Client: What is the target, and where does the binder sit?

Consultant: It is an HMA domain-containing protein from Cytophagales, possibly just one domain of it. Our nanobody covers part of its strands, nearby loops including the N-terminal stretch, and a little of a helix.

Client: The target sequence is: MHIGTHALDILVFKTSVHSPSDVVRLEDLLETDDRILRWNVDLEDVDKVLRIVSNTLTAPDVIRLLGAKGFTCEELPD

The starting nanobody is: EVQLVESGGGLVQAGGSLRLSCVASGISVSIEPLAWYRQPPGNERDWVATIAKKVTQYADSVKGRFTVSRDNAKNTLYLQMNSLEPEDTATYYCWDMWYDIWGQGTLVTVSS

Consultant: Numbering runs sequentially along each chain, without an antibody scheme. The complexes are models, and every binding outcome is a prediction drawn from them.

Client: The first trial makes P33N, V55K, M97E and Y99W in the nanobody. What is the expected affinity change?

Consultant: A large decrease. Originally, binder P33 rests on target R38 and V53, V55 on target L37, and M97 on target L8, D9 and I10, while Y99 grazes target R38. The variant has no reliable pose. Making three nonpolar contacts polar may be responsible, so the start remains the current lead.

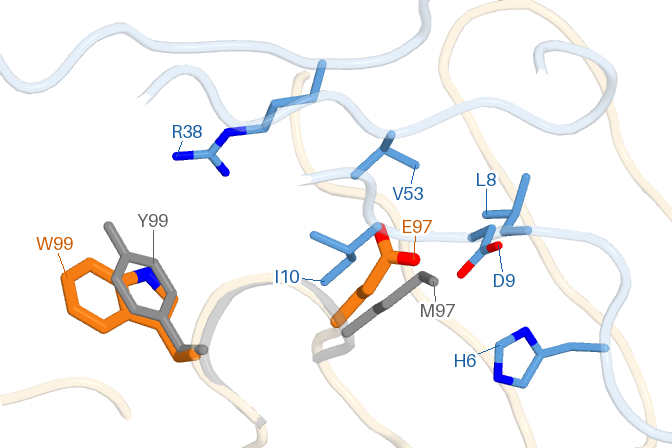
M97E and Y99W overlaid on the earlier pose near target L8, D9, I10 and R38, with old side chains gray, new ones orange and target residues blue. In every panel, a dashed line is a polar contact in that particular model; only those that persist from model to model count as bonds in the text.

Client: Is V55L alone predicted to make a weaker or stronger partner?

Consultant: Much weaker, it appears. Valine leans on target L37, whereas the leucine version cannot be placed with confidence. The contacts don't explain why one extra carbon costs so much.

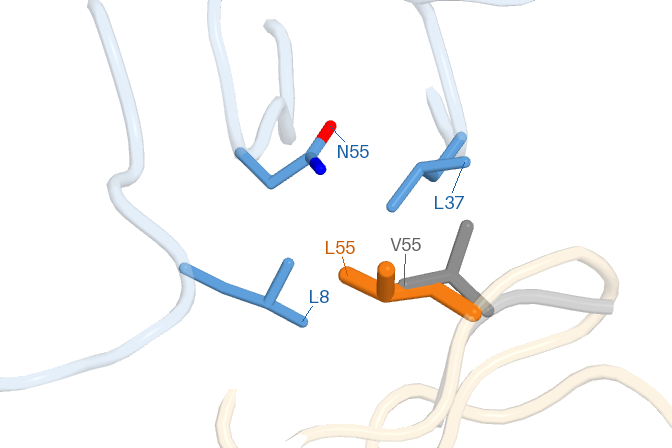
V55L beside target L8, L37 and N55.

Client: How does W98E stack up against the current lead on predicted binding?

Consultant: Far behind it. The tryptophan lies across target R38, W39, N40, R51 and V53, with a backbone hydrogen bond to R51. Glutamate yields no dependable pose, suggesting that a charge complementary to the arginines cannot replace the broad ring.

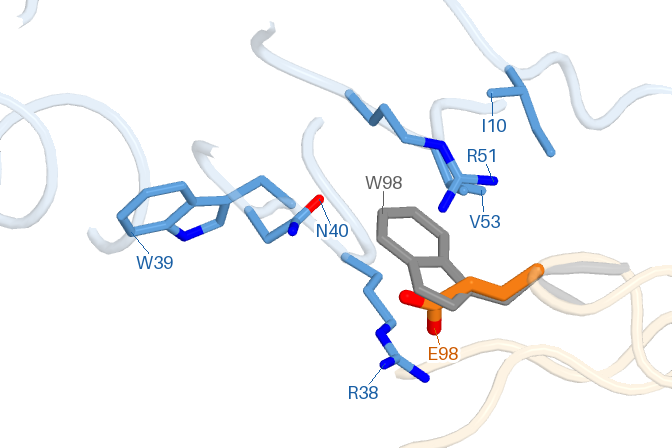
W98E overlaid on the earlier pose, among target R38, W39, N40, R51 and V53.

Client: What affinity change is expected for V55L with Y99T?

Consultant: A decrease. Valine's packing on target L37 and tyrosine's light touch on target R38 give way to an uncertain placement. Neither edit is kept.

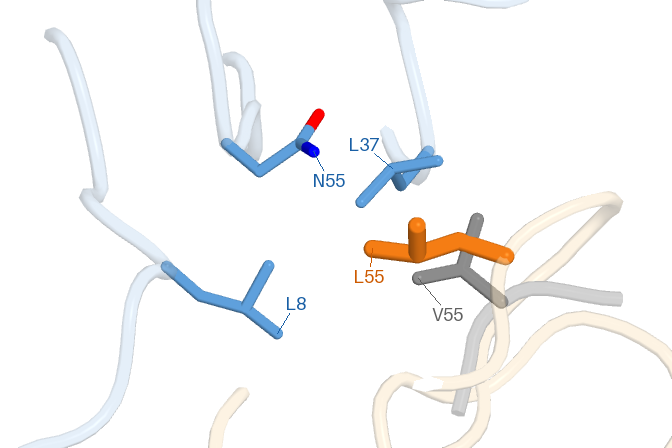
V55L near target L8, L37 and N55.

Client: Do P33V, Q57D, W95Q and W98E make a weaker or stronger partner?

Consultant: Much weaker, the prediction says, with no trustworthy pose. Binder Q57 and W95 only skim the target's N-terminal stretch, but P33 and W98 both press on target R38 and V53. W98E is damaging alone and may suffice to explain this.

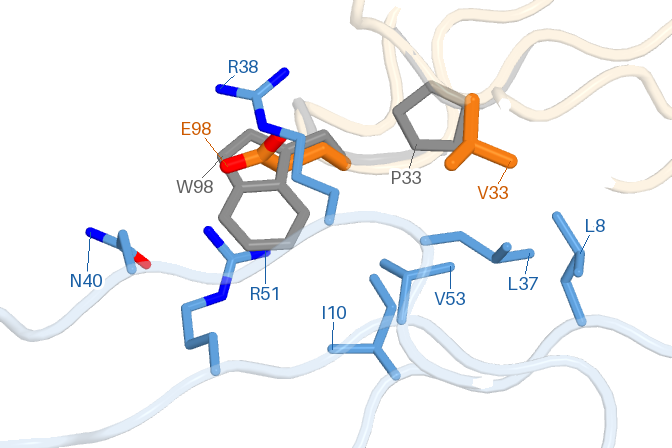
W98E and P33V overlaid on the earlier pose, near target R38, R51 and V53.

Client: Where does T56I stand on modelled binding?

Consultant: Ahead of the current lead, which it replaces. Neither threonine nor isoleucine at this CDR2 position touches the target steadily, so the contacts leave the gain unexplained.

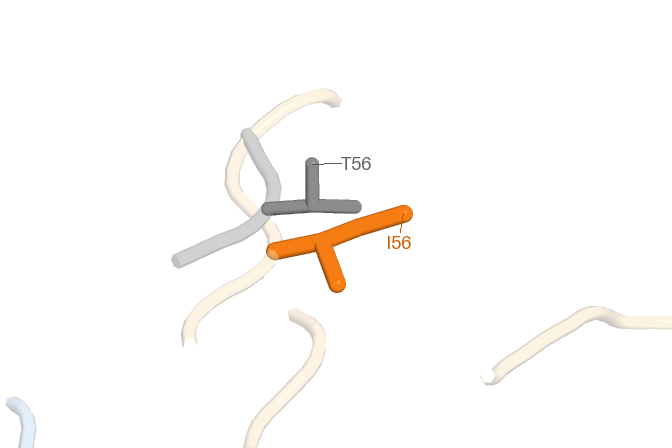
T56I, with no target residue close enough to draw.

Client: What is the expected affinity change on adding I31L, A59P, M97Q and Y99F?

Consultant: An increase. In CDR3, methionine's packing on target L8, D9 and I10 becomes glutamine's on A7 and L8, plus a hydrogen bond to the L8 backbone. An amide plausibly suits that exposed main chain. The pose shifts, and binder K53 gains a bond to the backbone of target D33. Binder positions 31 and 99 still only brush the target, and 59 makes no steady contact. No single edit can take credit, and all four join the current lead.

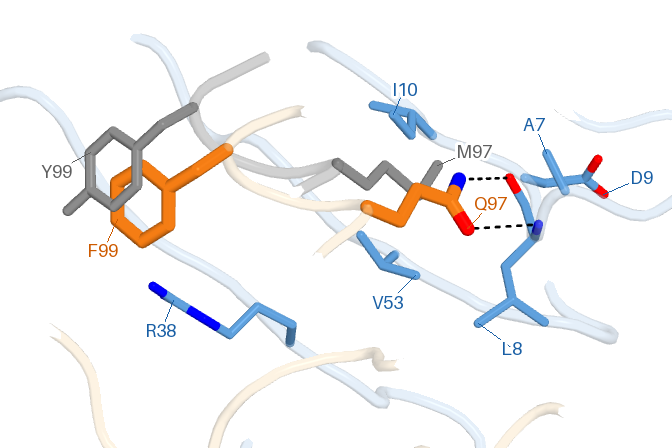
M97Q and Y99F near target A7, L8, D9, I10 and R38.

Client: Is a variant with K53D, V55Y, W98E and F99E a weaker or stronger partner?

Consultant: Far weaker, by prediction, and its placement is unresolved. In the current lead, K53 bonds to the backbone of target D33 and I36, V55 meets target L37 and N55, and W98 covers the strands. Besides the lost tryptophan, aspartate cannot donate hydrogen bonds as lysine does, which may contribute.

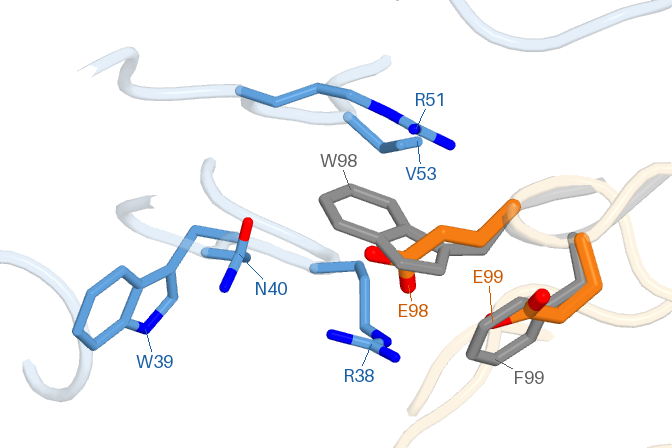
W98E and F99E overlaid on the earlier pose, by target R38, N40 and R51.

Client: How do L31Y, K54Y, V55Q and W98Q together compare with the current lead?

Consultant: Far behind on predicted binding. They remove binder K54's salt bridge to target D34 and put polar amides where V55 and W98 provide packing. No convincing pose emerges, and the blame cannot be divided.

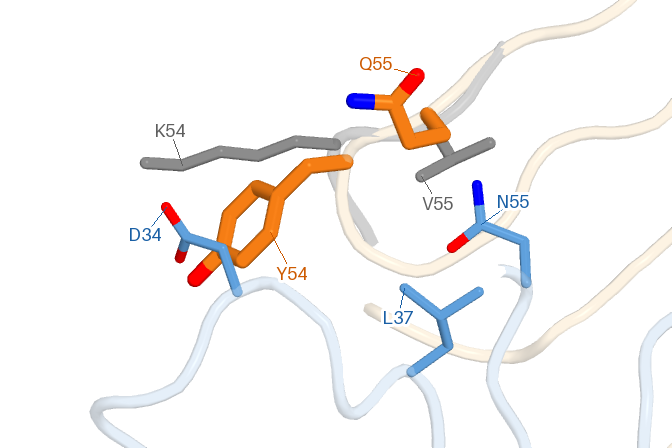
V55Q and K54Y overlaid on the earlier pose, near target D34, L37 and N55.

Client: What should happen to affinity with L31I, P33L, K53R and W98Y?

Consultant: A large decrease is expected. Binder P33 and W98 normally share target R38 and V53, while K53 holds the target's backbone, but this variant has no secure pose. Keeping an aromatic ring and a positive charge is apparently insufficient in this combination.

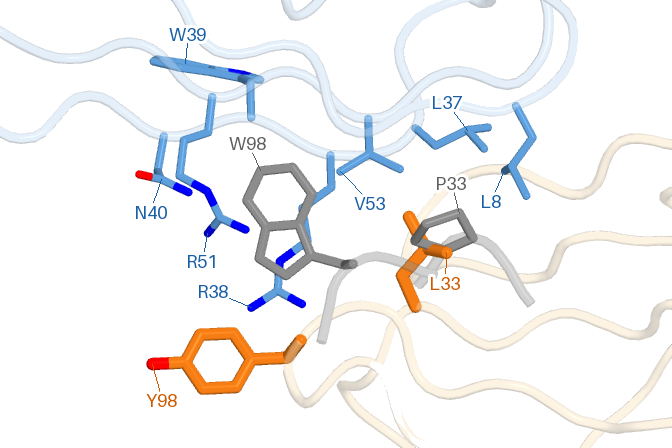
W98Y and P33L among target L37, R38, R51 and V53.

Client: Does D100S make a weaker or stronger partner in the model?

Consultant: Apparently neither. This CDR3 aspartate hardly reaches target I3, and serine has no lasting contact, so there seems little to lose. The current lead keeps D100.

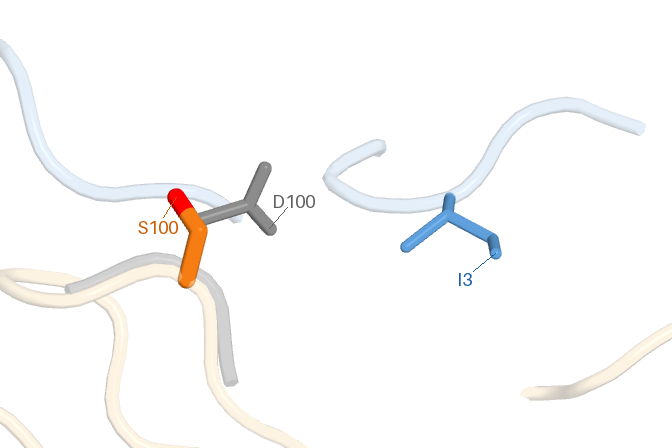
D100S near target I3.

Client: How does W98L with D100E stack up on predicted binding?

Consultant: Far behind the current lead, without a reliable pose. Binder D100 only grazes target I3, so I suspect the loss of W98's wide footprint on the strands. Leucine is hydrophobic but lacks a flat ring.

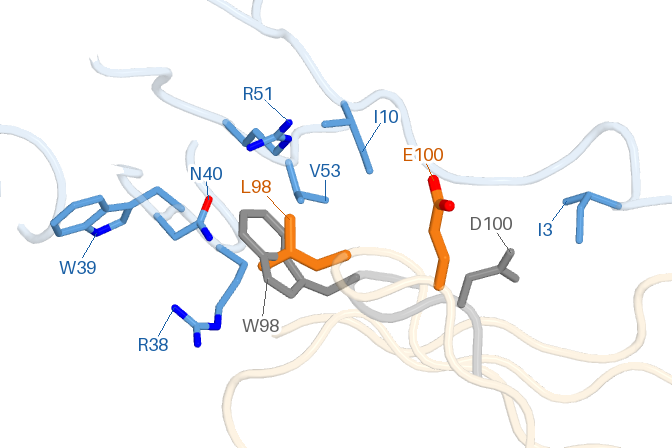
W98L and D100E with target I3, R38, R51 and V53.

Client: What is the expected affinity change for D100G?

Consultant: None to speak of. Glycine gives up the faint contact with target I3, while binder Y37 picks up packing there. The edit is not carried forward.

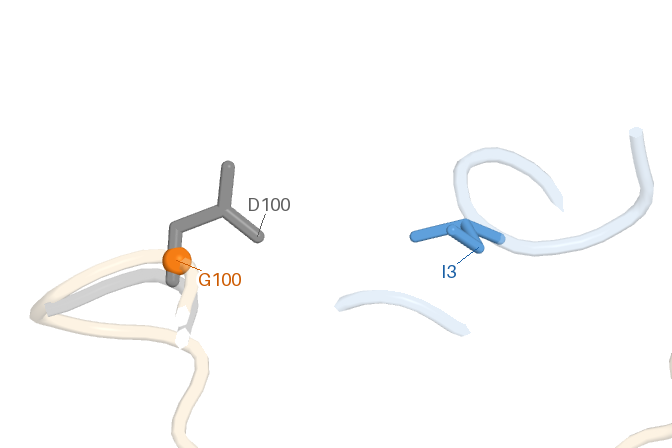
D100G near target I3.

Client: Is D100E alone predicted to be weaker or stronger?

Consultant: Neither, it seems, so the current lead stands. Glutamate keeps the charge but loses the slight touch on target I3. That points to W98L as the trouble in the earlier pair.

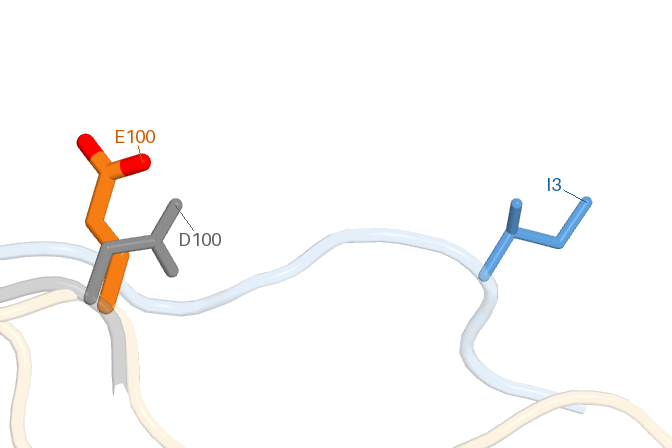
D100E near target I3.

Client: Where do L31G, K53R, W98V and F99N leave computed binding?

Consultant: Far behind the current lead. Binder L31 and F99 touch the target only lightly, so replacing K53's backbone bonds and W98's packing seems the likelier cause. The new pose is too uncertain to tell.

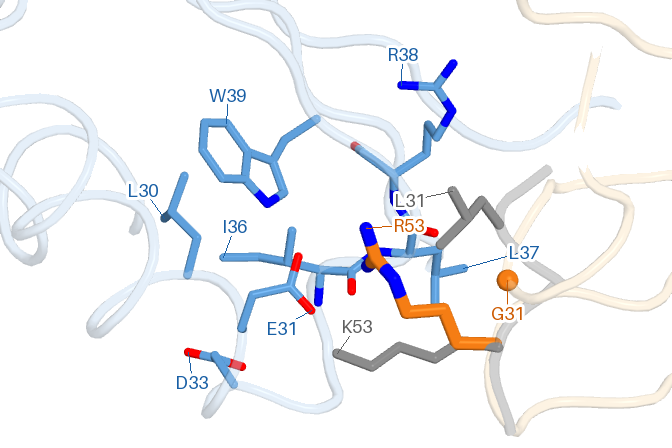
K53R and L31G overlaid on the earlier pose, near target D33, I36, L37 and R38.

Client: What affinity change is expected from P33V alone?

Consultant: A large decrease. The CDR1 proline contacts target R38 and V53, but valine retains only V53. Elsewhere, binder T50 loses its packing on target L8, and binder K53 and Q57 lose hydrogen bonds to target D33 and H6, respectively. Proline's rigid ring may help align the wider interface.

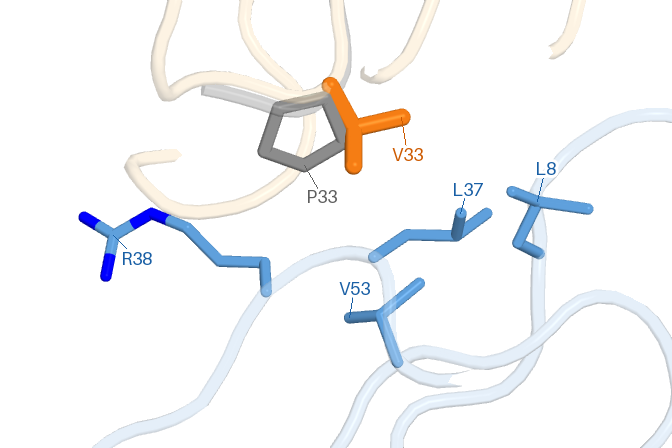
P33V beside target L8, L37, R38 and V53.

Client: Is the T50M variant a weaker or stronger partner?

Consultant: Much weaker, as modelled. Threonine in CDR2 sits against target L8, and with methionine no credible pose is found. The longer side chain may not have room.

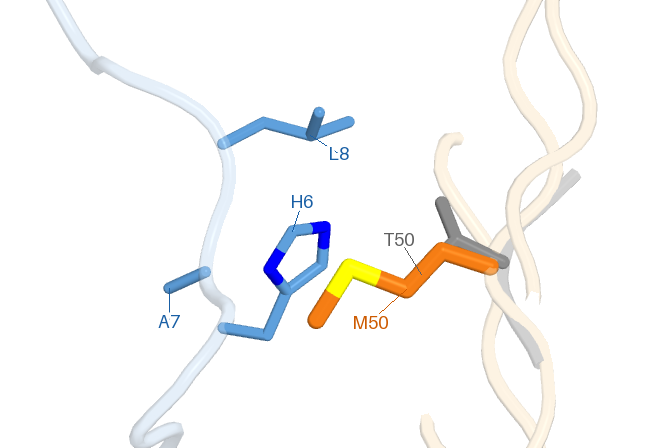
T50M overlaid on the earlier pose, near target H6, A7 and L8.

Client: How does Q57H compare with the current lead on predicted binding?

Consultant: Behind it. Glutamine hydrogen-bonds to target H6, which histidine merely brushes, and binder K53 loses its bond to target D33. The ring probably cannot match the flexible amide's reach.

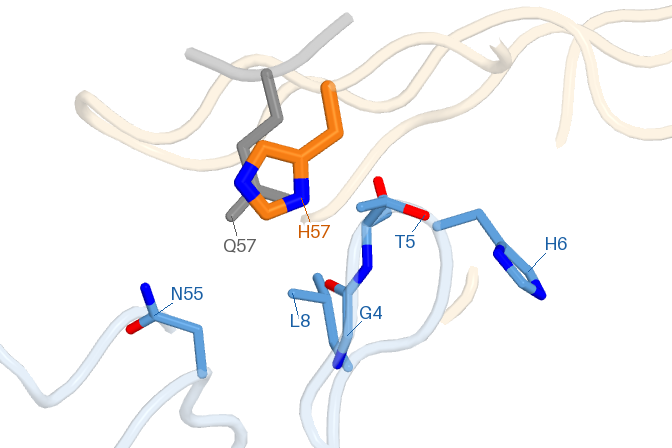
Q57H near target T5, H6, L8 and N55.

Client: What is the expected affinity change for L31Q with V55L?

Consultant: An increase, and both join the current lead. Binder position 31 goes from grazing target L37 and R38 to a backbone hydrogen bond with R38. Binder L55 meets target L37 and N55, as valine does. Since V55L hurts the starting design, either L31Q compensates or the shifted pose accommodates leucine, I would guess, but neither edit is isolated here.

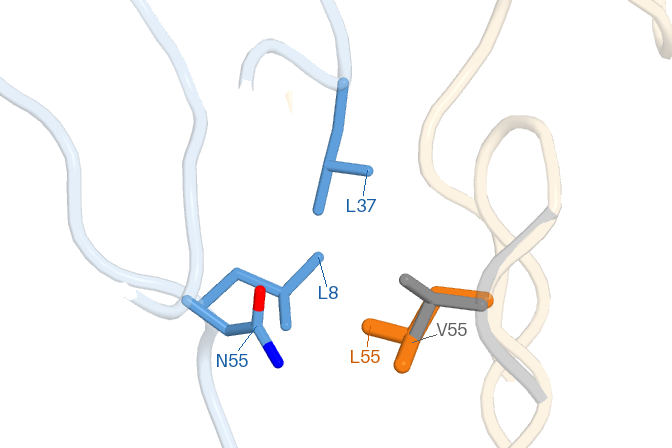
V55L alongside target L8, L37 and N55.

Client: Which design is best overall?

Consultant: This one, with a confidently modelled interface and predicted binding far better than the start. It carries I31Q, V55L, T56I, A59P, M97Q and Y99F.

Its sequence is: EVQLVESGGGLVQAGGSLRLSCVASGISVSQEPLAWYRQPPGNERDWVATIAKKLIQYPDSVKGRFTVSRDNAKNTLYLQMNSLEPEDTATYYCWDQWFDIWGQGTLVTVSS

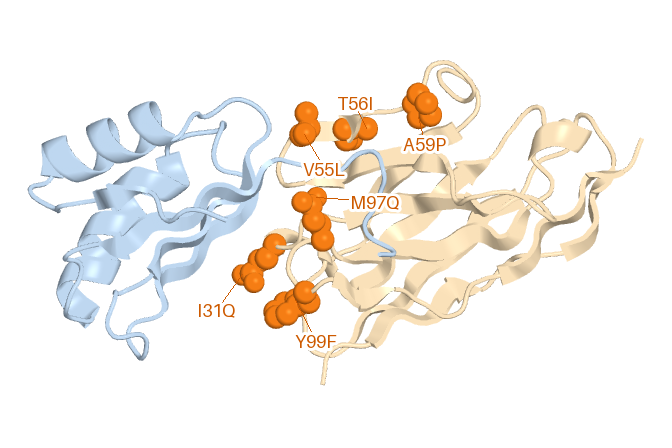
The final complex, with the target pale blue, the binder pale orange and side chains that differ from the start as orange spheres.

Client: So what does this target want from a binder?

Consultant: The predictions favor a broad tryptophan at binder 98 and a rigid proline at 33, both over target R38 and V53. They also favor compact threonine at 50 against target L8, and glutamine at 57 bonding to target H6. Single edits support each of those.

Around that core, the favored design pairs binder E32 with target R38 and binder K54 with target D34. Binder Y37, K53, Q97 and W102 hydrogen-bond to the target's backbone, and Q31 makes a backbone bond with target R38, though their separate contributions are untested. I56 helps without a steady contact.

The predictions argue against replacing W98 or P33, or putting a long side chain at 50. Binder position 100 tolerates serine, glycine or glutamate without benefit. At 55, they favor an aliphatic side chain against target L37, with the best size apparently depending on the rest of the design.